# Reshaping a minibinder for a winged helix-turn-helix regulator

A methionine on one of the target's helices meets side chains from both helices of a 69-residue minibinder. Around it lie a proline, a leucine and a scattering of arginines and aspartates. The target is a winged helix-turn-helix transcriptional regulator from Nitratireductor sp. All structures and effects described here come from computer predictions, not measurements.

Target sequence: MRVKPDTVAKNADSDIDGDENRDADHSLRGFLGYNIKRANLVVQAEIRATLEKSGFRTASFSALVLICDTPDMTQTQLAGALSIERSGVVLIVDDLENRDLITRNKVEGDRRTYALRATLAGMRMRDKVFAQVQAAENRLRQGLSDEEIRIAARVMNHIEMMGNKAAGGEG

Starting binder: SDRIEYEIEFHAKQFKVNIEYYEYYLKKFYEALEKGDKKNAEKYLKEAIDQFEYIIEKYKKFLEKIRKQ

Folding the sequences together gives this model.
């Protein structure tokens, strides 16, 4: 069962942060999965804050990346790739186009479908934000050796692979 | 190492996509020339050149990354 220490600690000890909150969830810290969750919460918050500085939410930045990597992607394909409703994709595409990061072009023989292409400005914006996200992650990993990072990546990949095997059965 | 192989494969895929963007603008340039549309021909040629320069920039960064490995 997943338990957020913030919920428990915030109700009782929310005015004091740092090491005291970690002591409150000591018995949960014995589980690798709990530690993974806690680390991921911090990483995702940092990524979200970084994206917001450039005017992106996760979905809108993901859209830009997908369009950069898949020229002539349609809005329907984009909605599917992002797992969001068409109305949300329309708003995202409008925003990216208004910012001159993408263009839409009519598909020959189909008056309802637009193919999406990144502009050069869109490609450069993706590159800039990628660098900013990498810098934020590097800050969070400061003080860890290259060896520790390689081992952590291998451990996370192993857990993911084992979980995918279990969910897929005979894959 | 596995990291170097990943970087090479990732860059190769990105290069292919960037070449596709370049080829698209070059195709539009030739189409505009065939129609006698000088204004759009100039526009598309400039965009093709900009895409090519971007490709060179990315390739130079990739070379520097390999040298540090």
């Amino acid at each position: 069962m997943r338990v957020k220490p913030d919920t428990v600690a915030k109700n009782a000890d929310s005015d004091i942060d740092g090491d005291e909150n970690r002591d409150a969830d000591h018995s949960l810290r014995g589980f690798l999965g709990y530690n993974i969750k806690r680390a991921n919460l911090v990483v995702q918050a940092e990524i979200r804050a970084t994206l917001e500085k450039s005017g992106f939410r996760t979905a809108s930045f993901s859209a830009l990346v997908l369009i950069c990597d898949t020229p002539d992607m349609t809005q329907t394909q984009l909605a599917g790739a992002l797992s969001i409703e068409r109305s949300g994709v329309v708003l995202i595409v409008d925003d990216l186009e208004n910012r001159d990061l993408i263009t839409r072009n009519k598909v020959e023989g189909d008056r309802r479908t637009y193919a999406l292409r990144a502009t050069l400005a869109g490609m450069r914006m993706r590159d800039k934000v990628f660098a900013q996200v990498q810098a934020a992650e590097n800050r969070l990993r400061q003080g860890l050796s290259d060896e520790e990072i390689r081992i952590a990546a291998r451990v996370m990949n192993h857990i993911e692979m084992m979980g995918n095997k279990a969910a897929g059965g005979e894959g | 190492s596995d990291r170097i192989e990943y970087e090479i494969e990732f860059h190769a895929k990105q290069f292919k996509v960037n070449i596709e963007y370049y080829e698209y603008y070059l195709k539009k340039f030739y189409e505009a020339l065939e129609k006698g549309d000088k204004k759009n021909a100039e526009k598309y040629l400039k965009e093709a050149i900009d895409q090519f320069e971007y490709i060179i920039e990315k390739y130079k960064k990739f070379l520097e990354k390999i040298r540090k490995q």

Each round alters the reference, meaning the best design so far. Binder residues discussed here are numbered 60 or below, and target residues 67 or above.

## The tyrosines around target M123

Round 1 changes Q to K at position 14, Y to K at position 21 and Y to F at position 25, all in the binder's first helix. Q14 hydrogen-bonds to target D69, and Y25 grazes A118. Y21 hydrogen-bonds to the backbone of I67, C68 and A118 while nestling among C68, P71, R117, A118 and M123. The modelled interaction gets far weaker, and no reliable binding position emerges. Lysine may fill the tyrosine's niche poorly, though that change is not isolated.

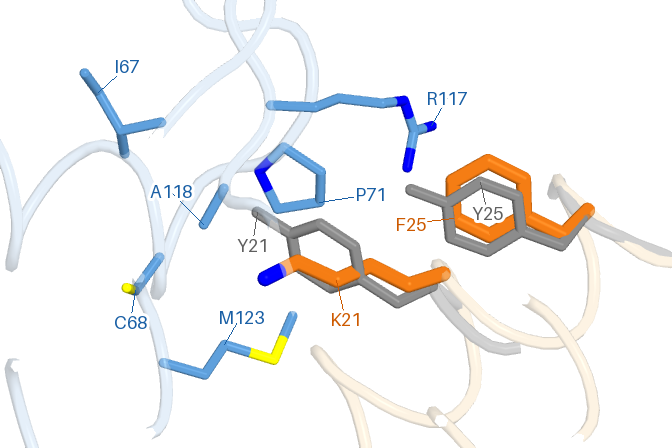
Y to K at position 21 and Y to F at position 25, overlaid on the earlier pose, with old side chains gray, new ones orange and target residues, including P71, A118 and M123, blue. Dashes in these pictures mark polar contacts in a single prediction; the text follows the consensus of the predictions, so the two can differ.

Round 2 changes Q to M at position 14, Y to L at position 54 and E to T at position 57. Q14 bonds to target D69. On the second helix, Y54 lies against L120, M123 and R124 and hydrogen-bonds to R126 and D127, while E57 forms a salt bridge with R124. The combination is predicted to be very harmful. The binder's placement becomes uncertain, plausibly because polar links disappear from both helices.

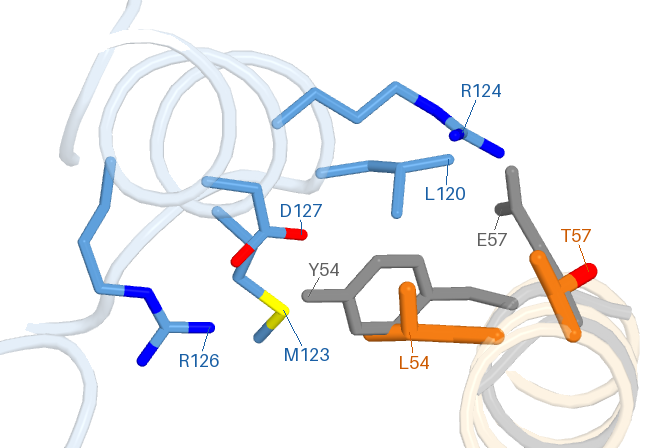
Y to L at position 54 and E to T at position 57, overlaid on the earlier pose beside target M123, R124 and D127.

## The edge by target P71 and R117

Round 3 changes E to N at position 20, where glutamate rests on target P71 near the similarly negative D72. The modelled interaction gets stronger, and this design becomes the reference. N20 keeps the proline contact and hydrogen-bonds to R117. That new link probably helps, perhaps along with reduced charge repulsion.

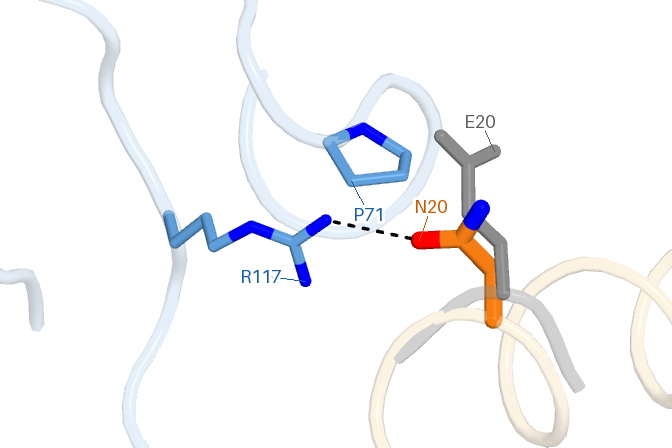
E to N at position 20, with target P71 and R117.

## Side chains across both helices

Round 4 changes Y to L at positions 24 and 54, and Q to L at position 51. Y24 leans on target R117, Q51 touches M123, and Y54 spans the helix from L120 to D127. The prediction is a weaker interaction. L24 touches P71 and R117 and L51 retains M123, but L54 only brushes L120. Binder Y25 and K28 gain hydrogen bonds to the A118 backbone and N105, respectively, while N20 loses its contacts and Y21 its bond to C68. A likely cost is that L54 lacks tyrosine's reach and hydroxyl.

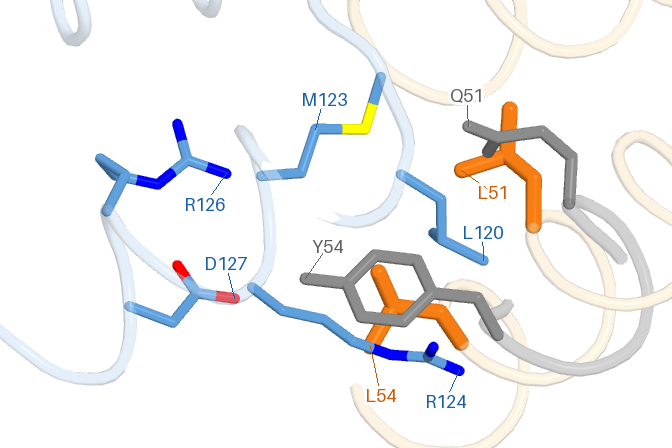
Y to L at position 54 and Q to L at position 51, with target L120, M123 and D127.

Round 5 changes V to A at position 17, Y to F at position 21 and D to T at position 50. V17 sits against target D69 and P71, Y21 bonds to the target backbone, and D50 skims L120. The modelled interaction weakens sharply, leaving no dependable arrangement. Alanine offers less packing surface and phenylalanine has no hydrogen-bonding group, so either could contribute.

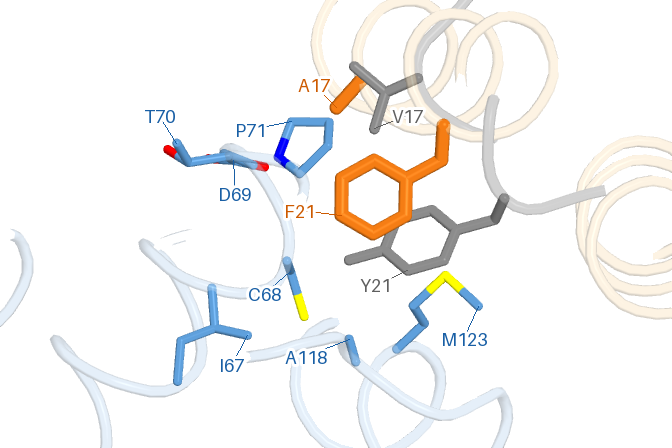
Y to F at position 21 and V to A at position 17, with target C68, D69, P71 and A118.

Round 6 changes L to V at position 33, a first-helix site without lasting target contact. This is predicted to be harmless, and the reference stays. Valine also leaves the target alone, which probably explains the tolerance.

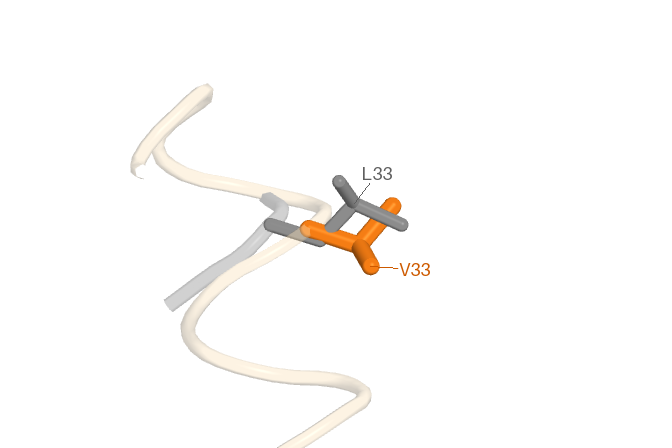
L to V at position 33, with no target residue close enough to draw.

Round 7 changes Y to W at positions 21 and 54, and Y to F at position 24. Y21 and Y54 pack and hydrogen-bond around target M123, while Y24 rests on R117. A much weaker modelled interaction follows, with no trustworthy placement. Tryptophan may be too bulky for these sites, suggesting that aromatic character alone is insufficient.

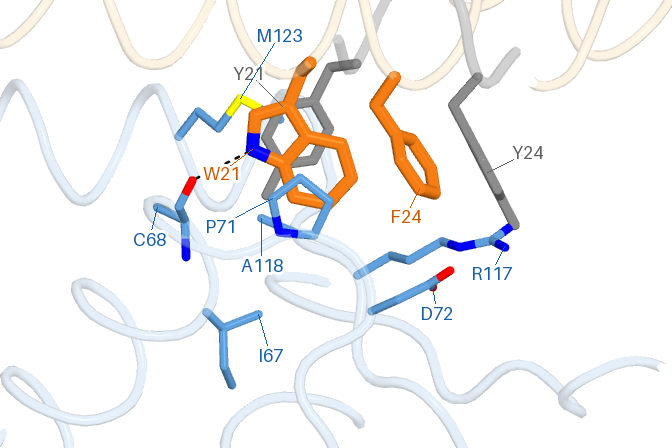
Y to W at position 21 and Y to F at position 24, with target P71, R117 and M123.

## The first helix along target D69 and P71

Round 8 changes E to A at position 5, N to E at position 20 and Y to H at position 21. E5 has no consistent partner, N20 contacts target P71 and R117, and Y21 bonds to the I67, C68 and A118 backbone. Predicted strength is about unchanged, so the reference stands. E20 again lies near D72 but now forms a salt bridge with R117. H21 packs against P71 and M123 and hydrogen-bonds to R117, while Q51 leaves M123. The new links to R117 may offset what is lost.

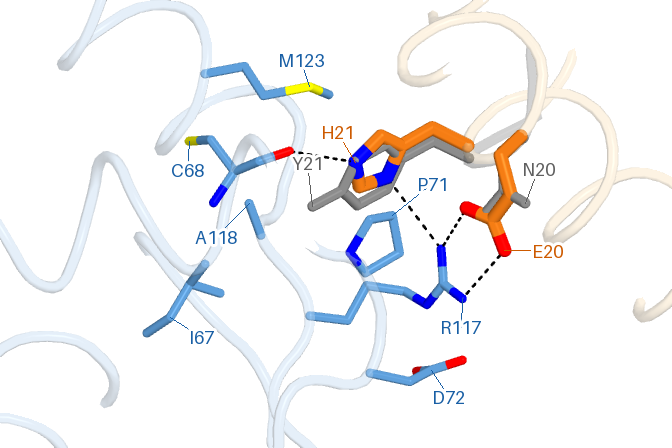
Y to H at position 21 and N to E at position 20, with target P71, D72, R117 and M123.

Round 9 changes Q to Y at position 14, V to Y at position 17 and Y to Q at position 24. Q14 and V17 meet target D69, V17 also touches P71, and Y24 covers R117. Together these are predicted to be severely harmful. No convincing complex forms in the model, possibly because large rings crowd the surface near D69.

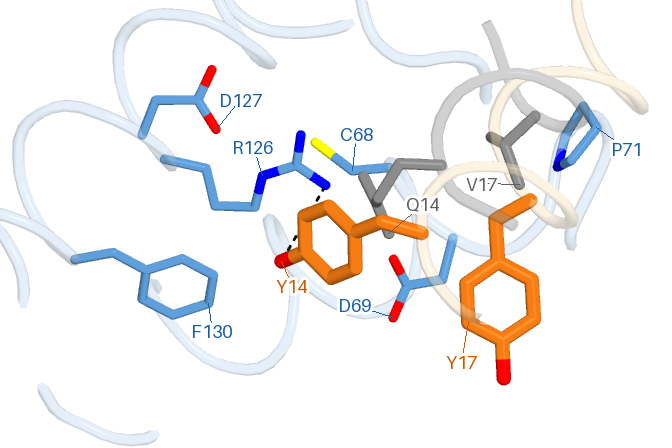
Q to Y at position 14 and V to Y at position 17, with target D69, P71, R126 and F130.

## The charge pair at target R124

Round 10 changes E to M at position 57, replacing the salt-bridge partner of target R124. The modelled interaction gets weaker. M57 finds no stable contact, and Y54 stops packing against R124. The glutamate therefore seems to supply charge attraction and may also hold the arginine beside the tyrosine.

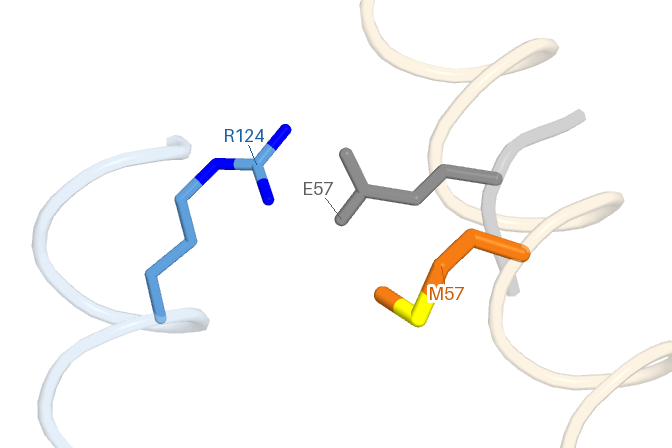
E to M at position 57, with target R124.

## Packing at target D69 and M123

Round 11 changes F to Y at position 10, V to I at position 17 and Q to M at position 51. F10 makes no regular contact, V17 touches target D69 and P71, and Q51 meets M123. The set is predicted to be helpful and enters the reference. Y10 grazes F130, I17 keeps D69 and M51 keeps M123, while positions 17 and 20 both release P71. Methionine may suit the nonpolar M123 better than glutamine does, but no single change can be credited.

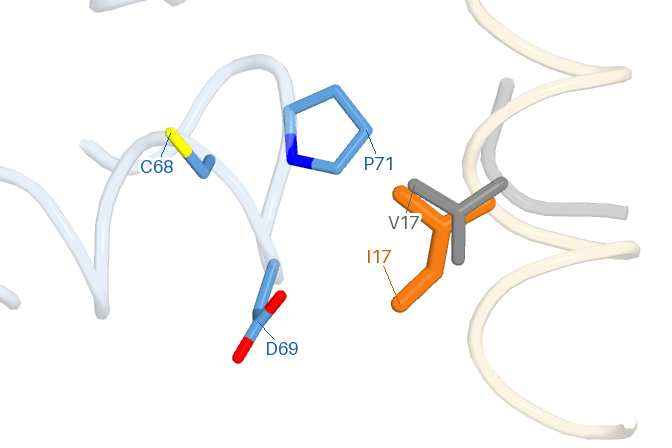
V to I at position 17, with target C68, D69 and P71.

Round 12 changes Q to E at position 14, I to R at position 17 and M to E at position 51. In this reference Q14 hydrogen-bonds to target D69 and R126, I17 presses on D69, and M51 adjoins M123. The modelled interaction becomes far weaker, and the binder cannot be placed with confidence. E14 might repel D69, and charges at the packing positions may be costly to remove from water.

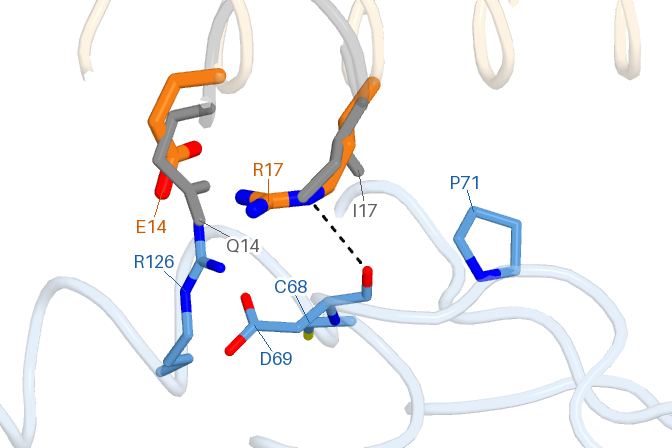
I to R at position 17 and Q to E at position 14, with target D69, P71 and R126.

## The rim and beyond

Round 13 changes K to E at position 60, a second-helix residue with no persistent target partner. The modelled interaction holds level, and the change is not kept. E60 makes no steady contact either.

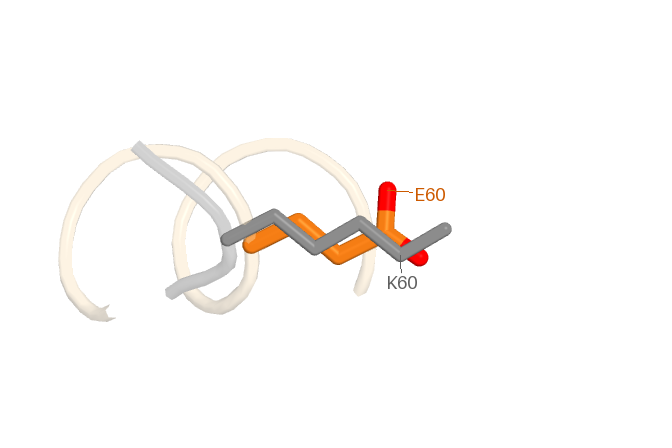
K to E at position 60, with no target residue near enough to show.

Round 14 changes Y to S at position 10, Y to R at position 24 and D to E at position 50. Y10 and D50 lightly touch target F130 and L120, respectively, and Y24 lies along R117. The predicted harm is large. S10 loses contact, E50 still skims L120, and Q14 loses its bond to R126. R24 forms a salt bridge with D72 but sits against the positive R117, where repulsion may outweigh that gain.

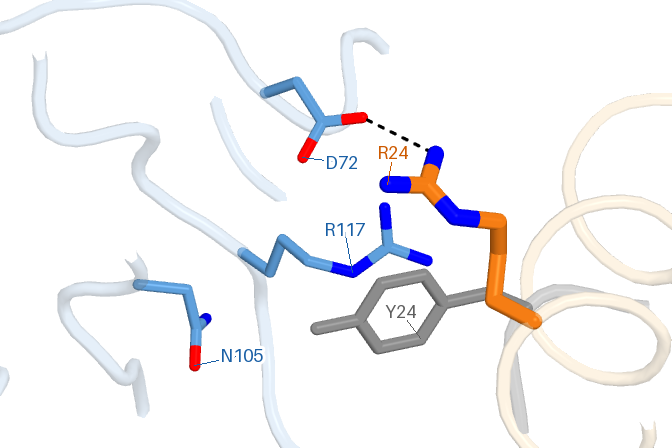
Y to R at position 24, with target D72, N105 and R117.

Round 15 changes Y to R at position 30, F to K at position 52 and K to E at position 60. None of the old residues steadily engages the target. The modelled interaction gets stronger, making this the reference. The new residues also lack steady partners, so contacts do not explain the gain.

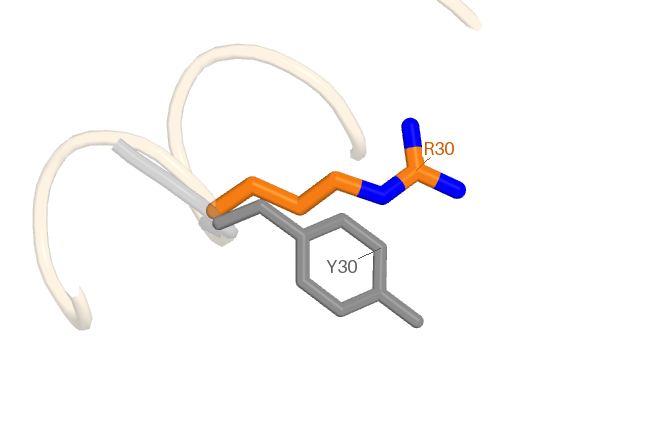
Y to R at position 30, with no target residue close enough to draw.

## The niche between target P71 and M123

Round 16 changes Y to H at position 21 alone. Y21 bonds to the target's I67, C68 and A118 backbone and touches P71, R117, A118 and M123. The swap is predicted to be harmless but is not adopted. H21 retains the C68 bond and the packing with P71 and M123, and hydrogen-bonds to R117. Elsewhere, N20 regains P71, Y25 and E47 bond to the backbone of A118 and L120, respectively, and K58 no longer lies near R126. A smaller polar ring apparently suffices when its neighbours adjust.

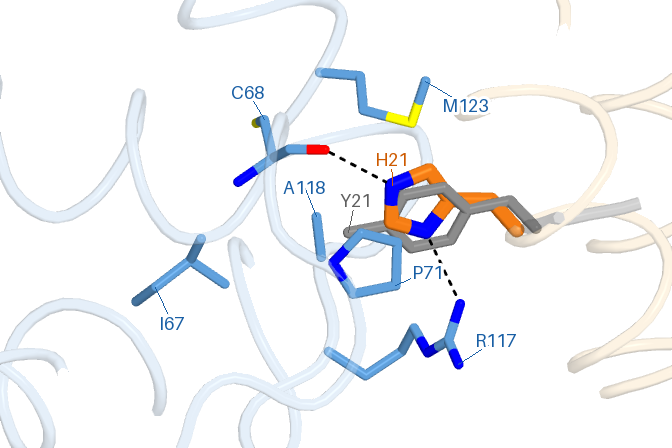
Y to H at position 21, with target C68, P71, R117 and M123.

## The whole interface

The best design comes from round 15, with a modelled interaction far stronger than at the start. It carries Y10, I17, N20, R30, M51, K52 and E60.

Final binder: SDRIEYEIEYHAKQFKININYYEYYLKKFREALEKGDKKNAEKYLKEAIDMKEYIIEKYEKFLEKIRKQ

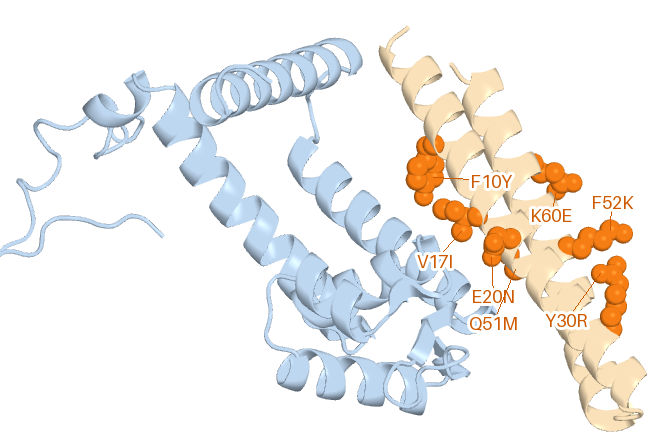
The final complex, with the target pale blue, the binder pale orange and side chains that differ from the start as orange spheres.

The predictions favor hydrogen-bonding rings around target M123: tyrosine or histidine at binder position 21, and tyrosine at 54. They also favor polar partners for the target's arginines, with N20 at R117 and the negative E57 at R124, each supported by a single change. Evidence from combined changes points less directly to glutamine at 14, a medium nonpolar side chain at 17, tyrosine at 24 and methionine at 51. K58 pairs with target D127 but is untested.

The predictions argue against removing the charge at 57. They also disfavor combinations that put leucine at 54, tryptophan at 21 and 54, lysine or phenylalanine at 21, large rings or charges at 14 and 17, or a positive charge at 24 beside target R117.